The binder here is an antibody Fv, and the surface it covers is a patch on a C-type cytochrome from an unclassified Paenibacillus. Cytochromes of this type carry covalently attached haem and pass electrons along. The patch joins helix residues (Lys39, Lys42, Gln43, Ile46, Ser47, Pro59) to loop residues (Cys20, Ala28, Thr51, Asp52, Lys54, Gly55, Arg56, Met57, Gly58). It is largely basic, with Asp52 as an acidic spot and some greasy ground around Ile46.

The target sequence is: MKAALKTASAALLLALLAGCGSGGERGATAIEGPEQAVKLYKQSCISCHGTDLKGRMGPDTDLHDVGARLSEPEIQRQIEQGGDSMPAFGERLTADEIRVLSSWLSGLGKSE

The starting antibody is: VH: QVQLQQSGTELKKPGASVKISCKATGYTITDYFMEWIKQRPGHGLEWIGEIYAEFDITNYNENFKGKATFTANTSSNTVYMQLSSLTSEDSAVYYCAREGEHGYFDYWGQGTLVTVSA VL: DIVMTQSQKFMSTSVGDRVSVTCKASQNISSYLAWYQEKPGQSPKTLIYSASKRFSGVPDRFTGSASGTDFTLTITNVQSEDLAEYFCQQGYSFTLTFGGGTKLEIK

Backbone model:
């Protein structure tokens, strides 16, 4: 079981690389994304990947920049088939639900 | 500011149940996992488990499956832990705590003493 | 489960001293280690998370460091209000676990 993150009312603007977070321990932010994708994430993924997308079971569960590391089809396959410690979701979620998740996740960590 | 306010001391007999509350102020409980921790004198701290209140997602330490049950009331911003079939080994201080980054607990409740005696 | 070992149960020090509380993990936990302070009659308070990051409001005299699976909480310029029990906790695995605690006393 892993943990991370908090919100701040003083949430900073989108990522300039130069920023330090400030305002204490309010680094956690509400998950931003399409409503359906975020709901599916909270229902199926949040126990391992966290309320901040930074992972709860070591670095391999960190998704905050997954779109910079994996293509959308690669993310889709990972969700469908699972991995060493990640369960397969191909029979738990519909193909459309997996596509909604993979489309959203593939955008994380990418520059405009 | 974040504050976790727990219910008061409980005196119980073996075999009874107890339900401890943890009311959060300063944030919404659906945004974070809430953790539960047991502290017996001389035995340190033991993680019981957690709840993500938006969808009642619960995760339990294997040692506490069947002993502890978590629930939440989002309209009152409160989580609960019920301990069943109490024995003297359940006598402890119980904390709720909010999960922070990388598995740490950022804010802690004041603790609830449960005493189980015949 | 990951075992967190704090080999010193008690440590004595004096105001103004430097003291180090140690914690060893039974396996690699990356930087996923936290330190808590529990003063008599009070609930735990968070000092350090992610091995070395100070929680909001924690004085600079508290620092955390790591070498492999060995983690250290260092308190410089010890103050009388630092009399407490200090616990480490790993956040790496599903089941979160704590060290046994180190009680710091002032002579």

Residues are numbered sequentially along each chain. All the structures and binding outcomes discussed here are computed; none has been measured.

In the starting model, three VH acids, Glu35, Glu50 and Glu99, form salt bridges with target Arg56, while VH Glu54 pairs with target Lys42. VH Phe33 lies against Ile46, Ser47, Thr51 and Arg56; VH Tyr52 covers Lys42, Ile46 and Thr51; and VH Phe55 covers Lys39, Lys42 and Gln43. VL contributes less, mainly Tyr32 and Tyr92 near Gly58. Each round compares a variant with the current lead, which at first is this antibody.

The first round makes the replacements VH Asn59→Arg/VH Arg98→Lys/VL Tyr49→Asp. Asn59, in CDR-H2, hydrogen-bonds to target Ser47; the other two old residues have no steady target contact. The variant is level with the lead by the score, so the lead stays. In the model, Arg59 sits near target Arg56, like charge beside like charge, while Lys98 and Asp49 touch nothing steadily. New contacts elsewhere, including a hydrogen bond from VH Glu99 to Thr51, may offset that repulsion.

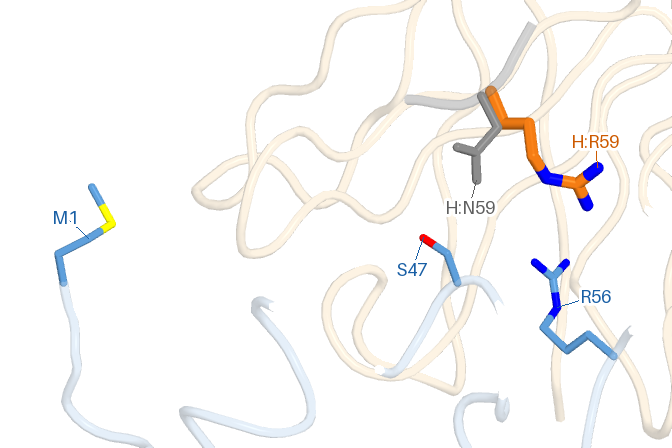
VH Asn59→Arg, with the old side chain in gray, the new one in orange and target residues Met1, Ser47 and Arg56 in blue. Dashes in these pictures mark polar contacts in a single prediction; a bond that most other predictions lack is treated as absent in the text.

Next come VH Arg98→Pro/VH Tyr107→Thr, both in CDR-H3, where neither old residue has a steady contact. By the score the pair is neither superior nor inferior, and the lead is kept. Pro98 only grazes target Arg26 and Thr107 touches nothing. VH Asp106 does gain a salt bridge with Arg26, but the predicted binding does not improve with it.

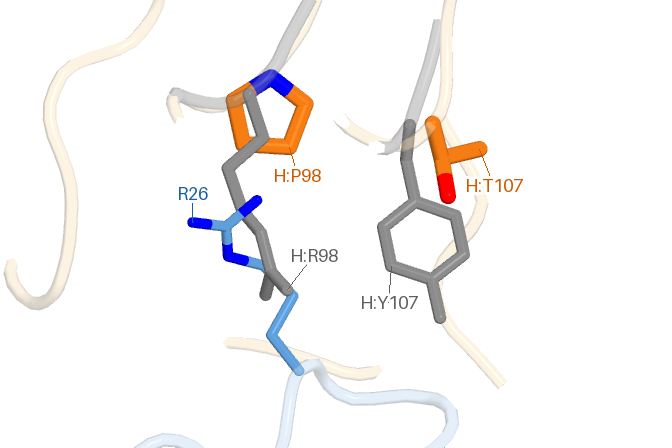
VH Arg98→Pro/VH Tyr107→Thr, with the old binder laid onto the new pose and target residue Arg26 drawn.

The third round pairs VH Tyr32→Phe with VL Arg54→Pro. Tyr32, in CDR-H1, packs against target Ala28; VL Arg54 makes no steady contact. Again the computed result is level by the score, and the lead does not change. Phe32 makes only slight contact with Arg26, Gly27 and Thr51, and Pro54 makes none. Phenylalanine keeps the aromatic ring and loses only the hydroxyl, so a small effect is plausible.

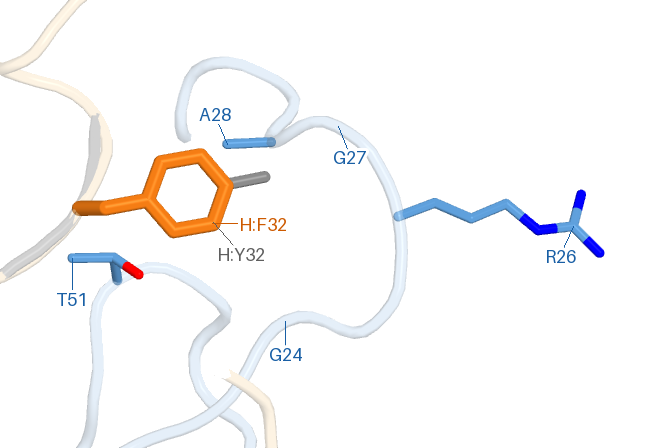
VH Tyr32→Phe, with the old binder laid onto the new pose and target residues Gly24, Arg26, Gly27, Ala28 and Thr51 drawn.

Now VH Phe55→Trp/VH Tyr107→His/VL Phe55→Gly. VH Phe55, in CDR-H2, lies over the target's Lys39, Lys42 and Gln43; the other two residues are without steady contacts. The variant is predicted to be inferior by the score and is set aside. Trp55 still covers Lys42 and Gln43 but no longer Lys39. The bulkier ring may fit less well here, though with three replacements made together the blame cannot be assigned.

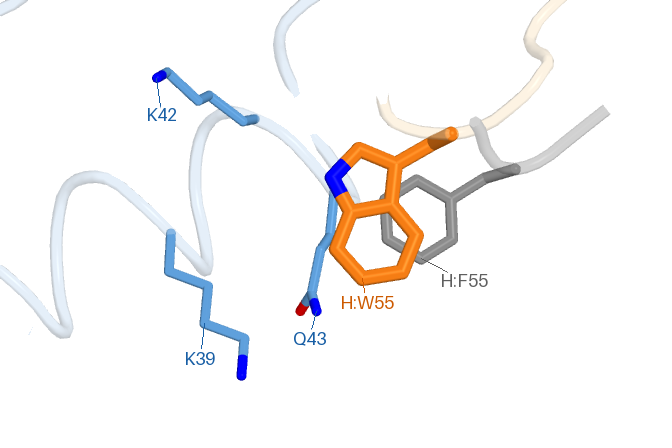
VH Phe55→Trp, with target residues Lys39, Lys42 and Gln43 drawn.

Round five makes VH Glu54→Gln/VH His102→Trp/VH Tyr104→His. Glu54 holds the salt bridge with target Lys42, while His102 and Tyr104, in CDR-H3, have no steady contact. This variant is far inferior by the score, and the lead remains. The model gives no placement of the antibody that can be trusted, so new contacts cannot be read. Glutamine has no charge to offer Lys42, which may contribute, but the two CDR-H3 replacements could matter as much.

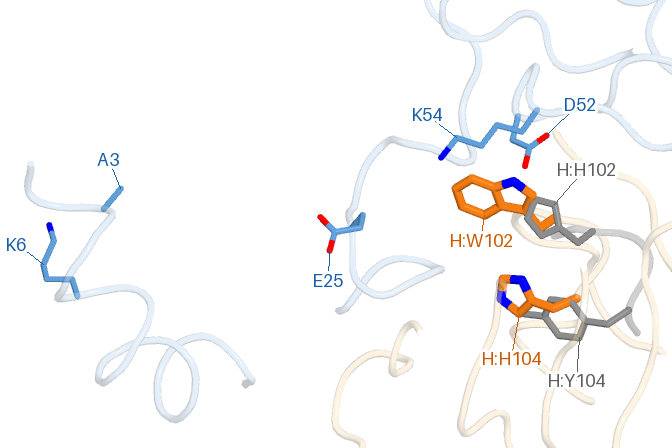
VH His102→Trp/VH Tyr104→His, with target residues Ala3, Lys6, Glu25, Asp52 and Lys54 drawn.

The sixth round takes VH Phe33→Gln/VH Arg98→Gln/VH Gly100→Tyr. Phe33, in CDR-H1, packs on target Ile46, Ser47, Thr51 and Arg56; Arg98 and Gly100 touch nothing steadily. The prediction is far inferior by the score, and the lead stands. Once more no reliable pose emerges. Swapping a large aromatic for a polar chain beside Ile46 is a likely cost, but the bulk added at position 100 is another candidate.

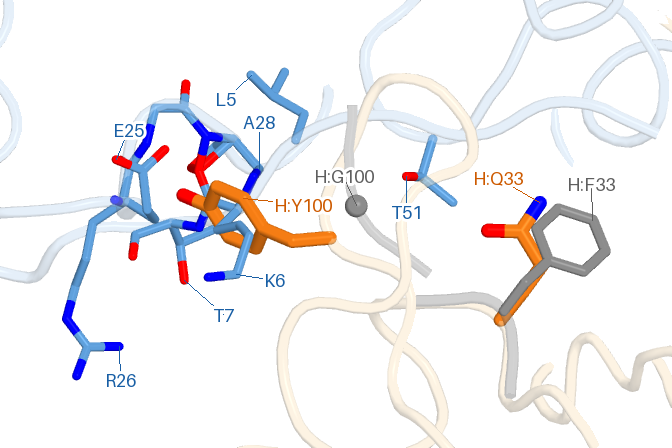
VH Phe33→Gln/VH Gly100→Tyr, with the variant laid onto the earlier design's pose and target residues Leu5, Lys6, Thr7, Glu25, Arg26, Gly27, Ala28 and Thr51 drawn.

A single replacement follows: VL Phe94→Trp, in CDR-L3, where the phenylalanine only brushes target Met57. The two designs are level by the score, and the lead is retained. Trp94 reaches Ser47, Cys48 and Met57, yet the shifted pose loses VH Phe55's packing on Lys39, VH Ile57's on Gln43 and VH Asn59's hydrogen bond to Ser47. The larger ring's gains are probably cancelled by these losses.

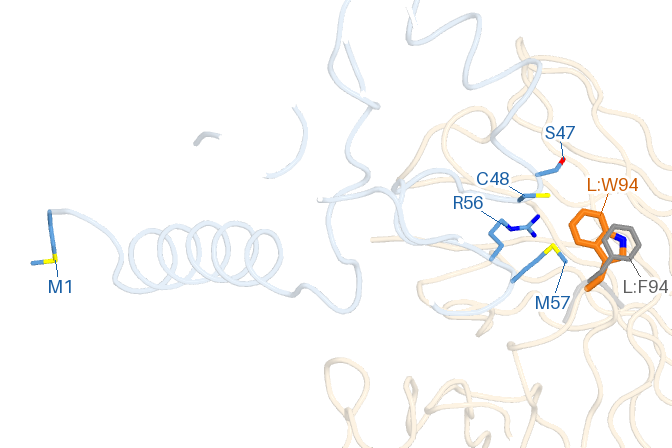
VL Phe94→Trp, with target residues Met1, Ser47, Cys48, Arg56 and Met57 drawn.

Round eight combines VH Ile57→Val/VH His102→Arg/VH Gly103→Asn. Ile57 packs on target Gln43; His102 and Gly103 have no steady contact. The variant is superior by the score in the predicted ranking, and it becomes the current lead. Asn103 hydrogen-bonds to both the backbone and the side chain of Arg56 and packs against it. Val57 keeps only light contact with Lys42, Gln43 and Ser47, and Arg102 has no steady partner. Asn103's new polar contacts are the likeliest source of the gain, though the trio is not separated. One blemish appears: VH Glu101 now sits near target Asp52, two negative charges together.

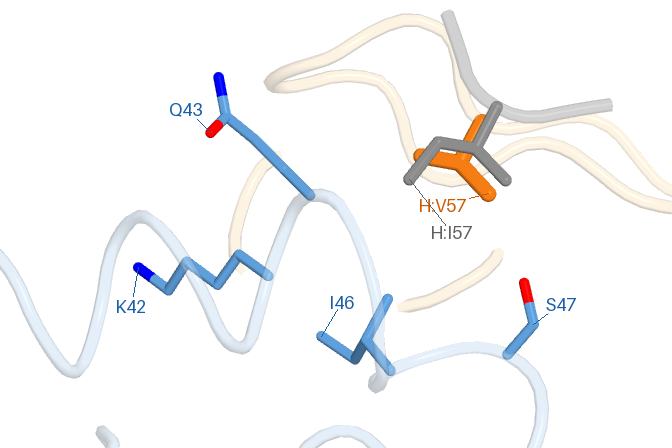
VH Ile57→Val, with target residues Lys42, Gln43, Ile46 and Ser47 drawn.

From this lead, the replacements are VH Asp31→Ser/VH Glu101→Gln. Asp31 just reaches target Thr51, while Glu101 packs on Gly23 and lies close to Asp52. Superior by the score, the computed design takes over as the current lead. Ser31 still makes slight contact with Thr51. Gln101 hydrogen-bonds to Thr51 and packs on Asp52, and VH Arg102 now forms a salt bridge with Asp52. Removing a negative charge beside Asp52 probably helps, although Asp31→Ser comes along with it.

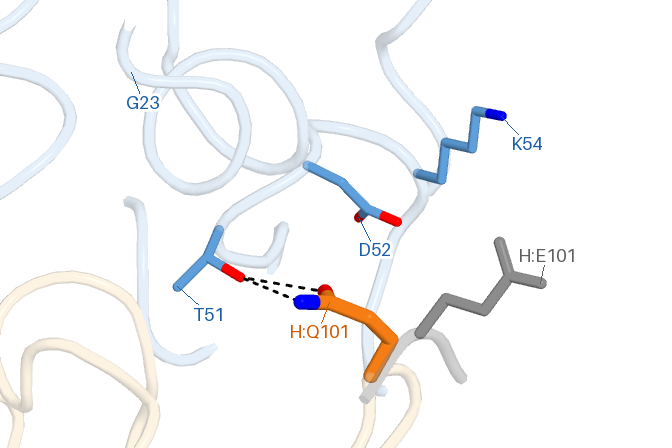
VH Glu101→Gln, with target residues Gly23, Thr51, Asp52 and Lys54 drawn.

The tenth round makes VH Glu35→Asp/VL Tyr32→Phe. Glu35 has its salt bridge with target Arg56, and VL Tyr32, in CDR-L1, packs on Gly58. The pair is predicted to be far inferior by the score, and the lead holds. Phe32 still packs on Gly58, but Asp35 has no steady contact, and the links from VH Gln101 to Thr51 and VH Arg102 to Asp52 vanish. Aspartate is one carbon shorter than glutamate and may fall short of Arg56; the paired design leaves this unproven.

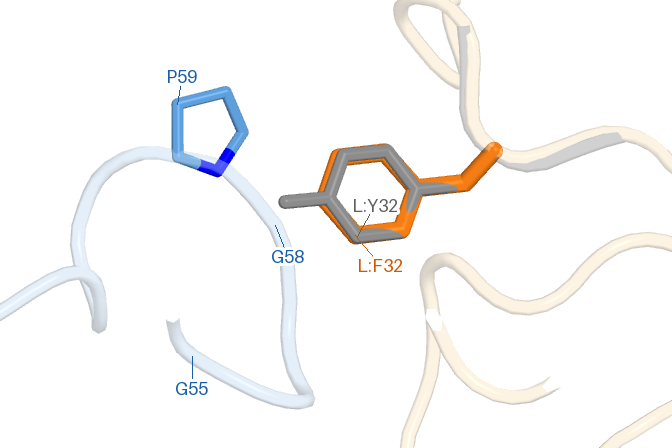
VL Tyr32→Phe, with the old binder laid onto the new pose and target residues Gly55, Gly58 and Pro59 drawn.

VH Tyr32→Lys/VL Tyr92→Phe comes next. In this lead VH Tyr32 has no steady contact, and VL Tyr92, in CDR-L3, packs on target Gly58. By the score the variant is inferior in predicted binding, so nothing is carried forward. Lys32 barely meets Thr51, and Phe92 keeps the packing on Gly58. The contacts of Gln101 and Arg102 with Thr51 and Asp52 are lost. An added positive charge near a basic surface is a plausible fault, but not an isolated one.

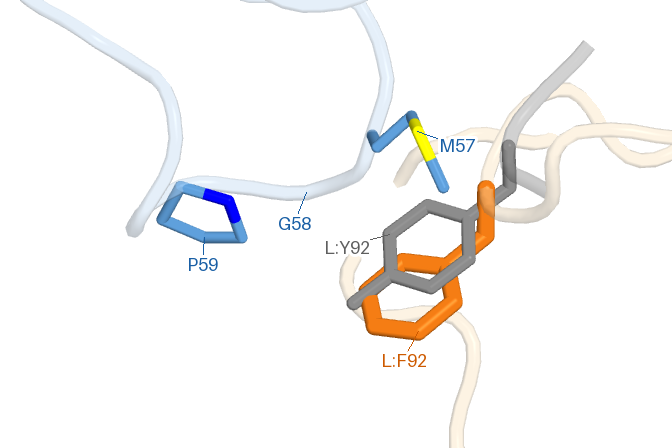
VL Tyr92→Phe, with target residues Met57, Gly58 and Pro59 drawn.

Round twelve returns to one position, VL Tyr32→Gln. The tyrosine packs on target Gly58. The computed outcome is superior by the score, and the variant becomes the current lead. Gln32 hydrogen-bonds to the backbone of Arg56 and Gly58. A polar side chain that can bond to exposed backbone seems to suit this spot better than a ring lying on glycine, and here the replacement stands alone.

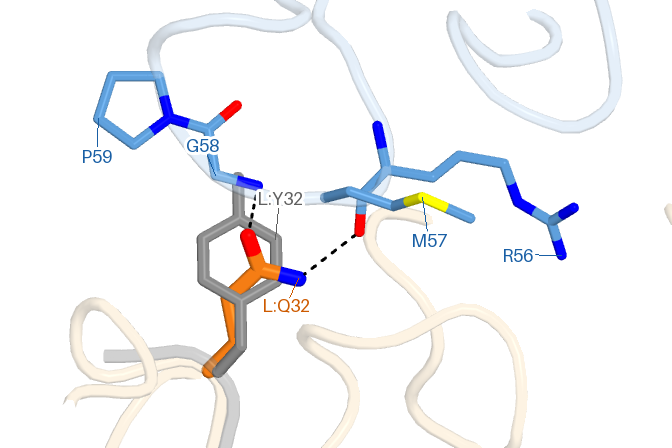
VL Tyr32→Gln, with target residues Arg56, Met57, Gly58 and Pro59 drawn.

Another single replacement is VH Glu50→Asp, at a CDR-H2 residue that forms a salt bridge with target Arg56. The prediction comes out inferior by the score, and the lead stays. Asp50 keeps the salt bridge, but Gln101's hydrogen bond to Thr51 and Arg102's salt bridge with Asp52 disappear. The shorter acid may hold Arg56 only at the expense of these neighbours.

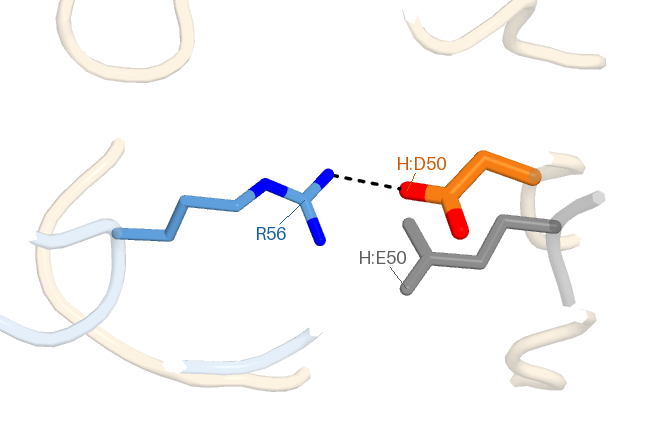
VH Glu50→Asp, with target residue Arg56 drawn.

Now VH Gly26→Phe/VH Arg102→Tyr/VL Ser30→Thr. Arg102 forms a salt bridge with target Asp52 and a hydrogen bond to the backbone of Gly55; Gly26 has no steady contact, and VL Ser30 lightly touches Gly58 and Pro59. Together they are inferior by the score in the model, and the lead is unchanged. Tyr102 packs on Gly55, Phe26 touches nothing, and Thr30 only skims Pro59. Losing the positive charge opposite Asp52 is the likeliest cause, with the other two replacements not excluded.

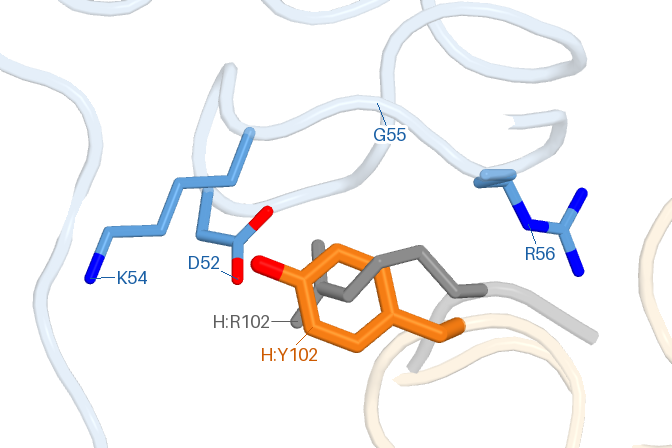
VH Arg102→Tyr, with target residues Asp52, Lys54, Gly55 and Arg56 drawn.

VL Tyr92→Phe is then tried alone, at a residue packing on target Met57 and Gly58. It is level by the score in predicted binding, and the lead is kept. Phe92 packs on the same two residues, which suggests that the ring matters here more than the hydroxyl.

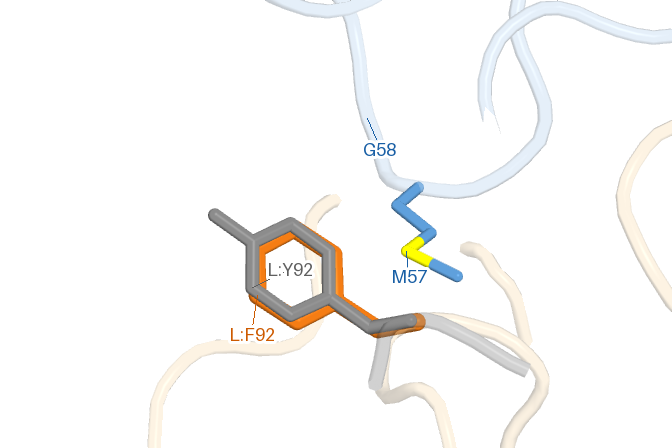
VL Tyr92→Phe, with target residues Met57 and Gly58 drawn.

VL Phe94→Trp is also made on this lead, where the phenylalanine now packs on target Met57. The result is level by the score, and the lead is not replaced. Trp94 packs on Met57 and adds Cys48, but the extra aromatic surface brings no predicted gain.

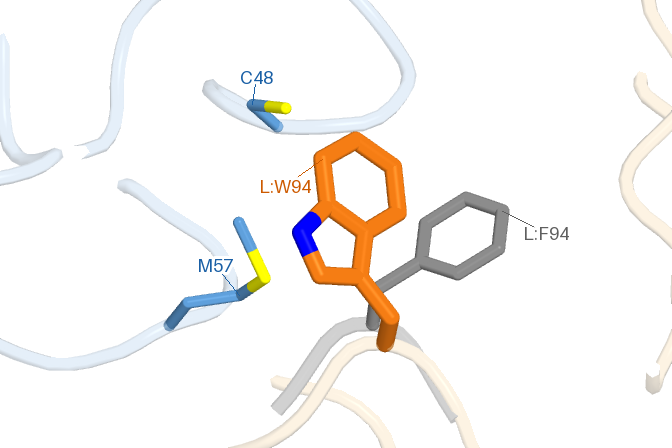
VL Phe94→Trp, with target residues Cys48 and Met57 drawn.

The best design is therefore the lead set by VL Tyr32→Gln, which also carries VH Asp31→Ser, Ile57→Val, Glu101→Gln, His102→Arg and Gly103→Asn. It is far superior by the score to the starting antibody, as a prediction.

The final antibody is: VH: QVQLQQSGTELKKPGASVKISCKATGYTITSYFMEWIKQRPGHGLEWIGEIYAEFDVTNYNENFKGKATFTANTSSNTVYMQLSSLTSEDSAVYYCAREGQRNYFDYWGQGTLVTVSA VL: DIVMTQSQKFMSTSVGDRVSVTCKASQNISSQLAWYQEKPGQSPKTLIYSASKRFSGVPDRFTGSASGTDFTLTITNVQSEDLAEYFCQQGYSFTLTFGGGTKLEIK

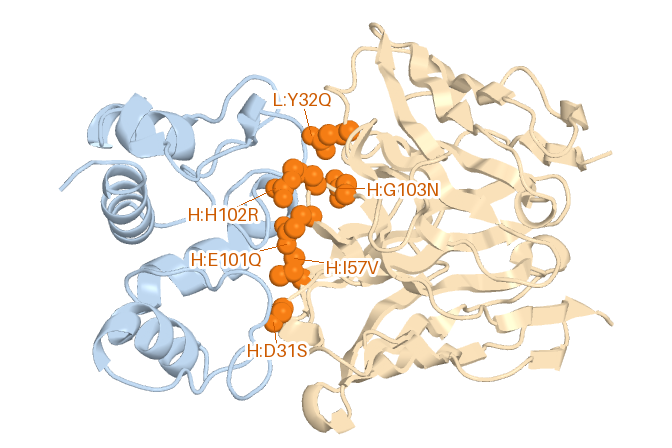
The whole final complex, with the target in pale blue, the binder in pale orange and the side chains that differ from the start as orange spheres.

What does this target want from a binder? The predictions favor acids around target Arg56: VH Glu35, Glu50 and Glu99. Glutamate is the safer choice at position 50, where aspartate alone is inferior, and probably at 35, where aspartate was tested only with a VL change. VH Glu54 suits Lys42, and VH Phe33 gives an aromatic cover over Ile46 and its neighbours, but the evidence against altering either comes from combined replacements. The same doubt applies to preferring phenylalanine over tryptophan at VH 55.

Around Asp52, the predictions favor neutral Gln101 and positive Arg102, with Asn103 reaching Arg56; these too arrived in company. In VL, glutamine at 32 has the clearest support, position 92 accepts tyrosine or phenylalanine, and position 94 accepts phenylalanine or tryptophan. Things to avoid are a negative charge beside Asp52, a shortened acid facing Arg56, and added bulk that is assumed to help merely because it touches more.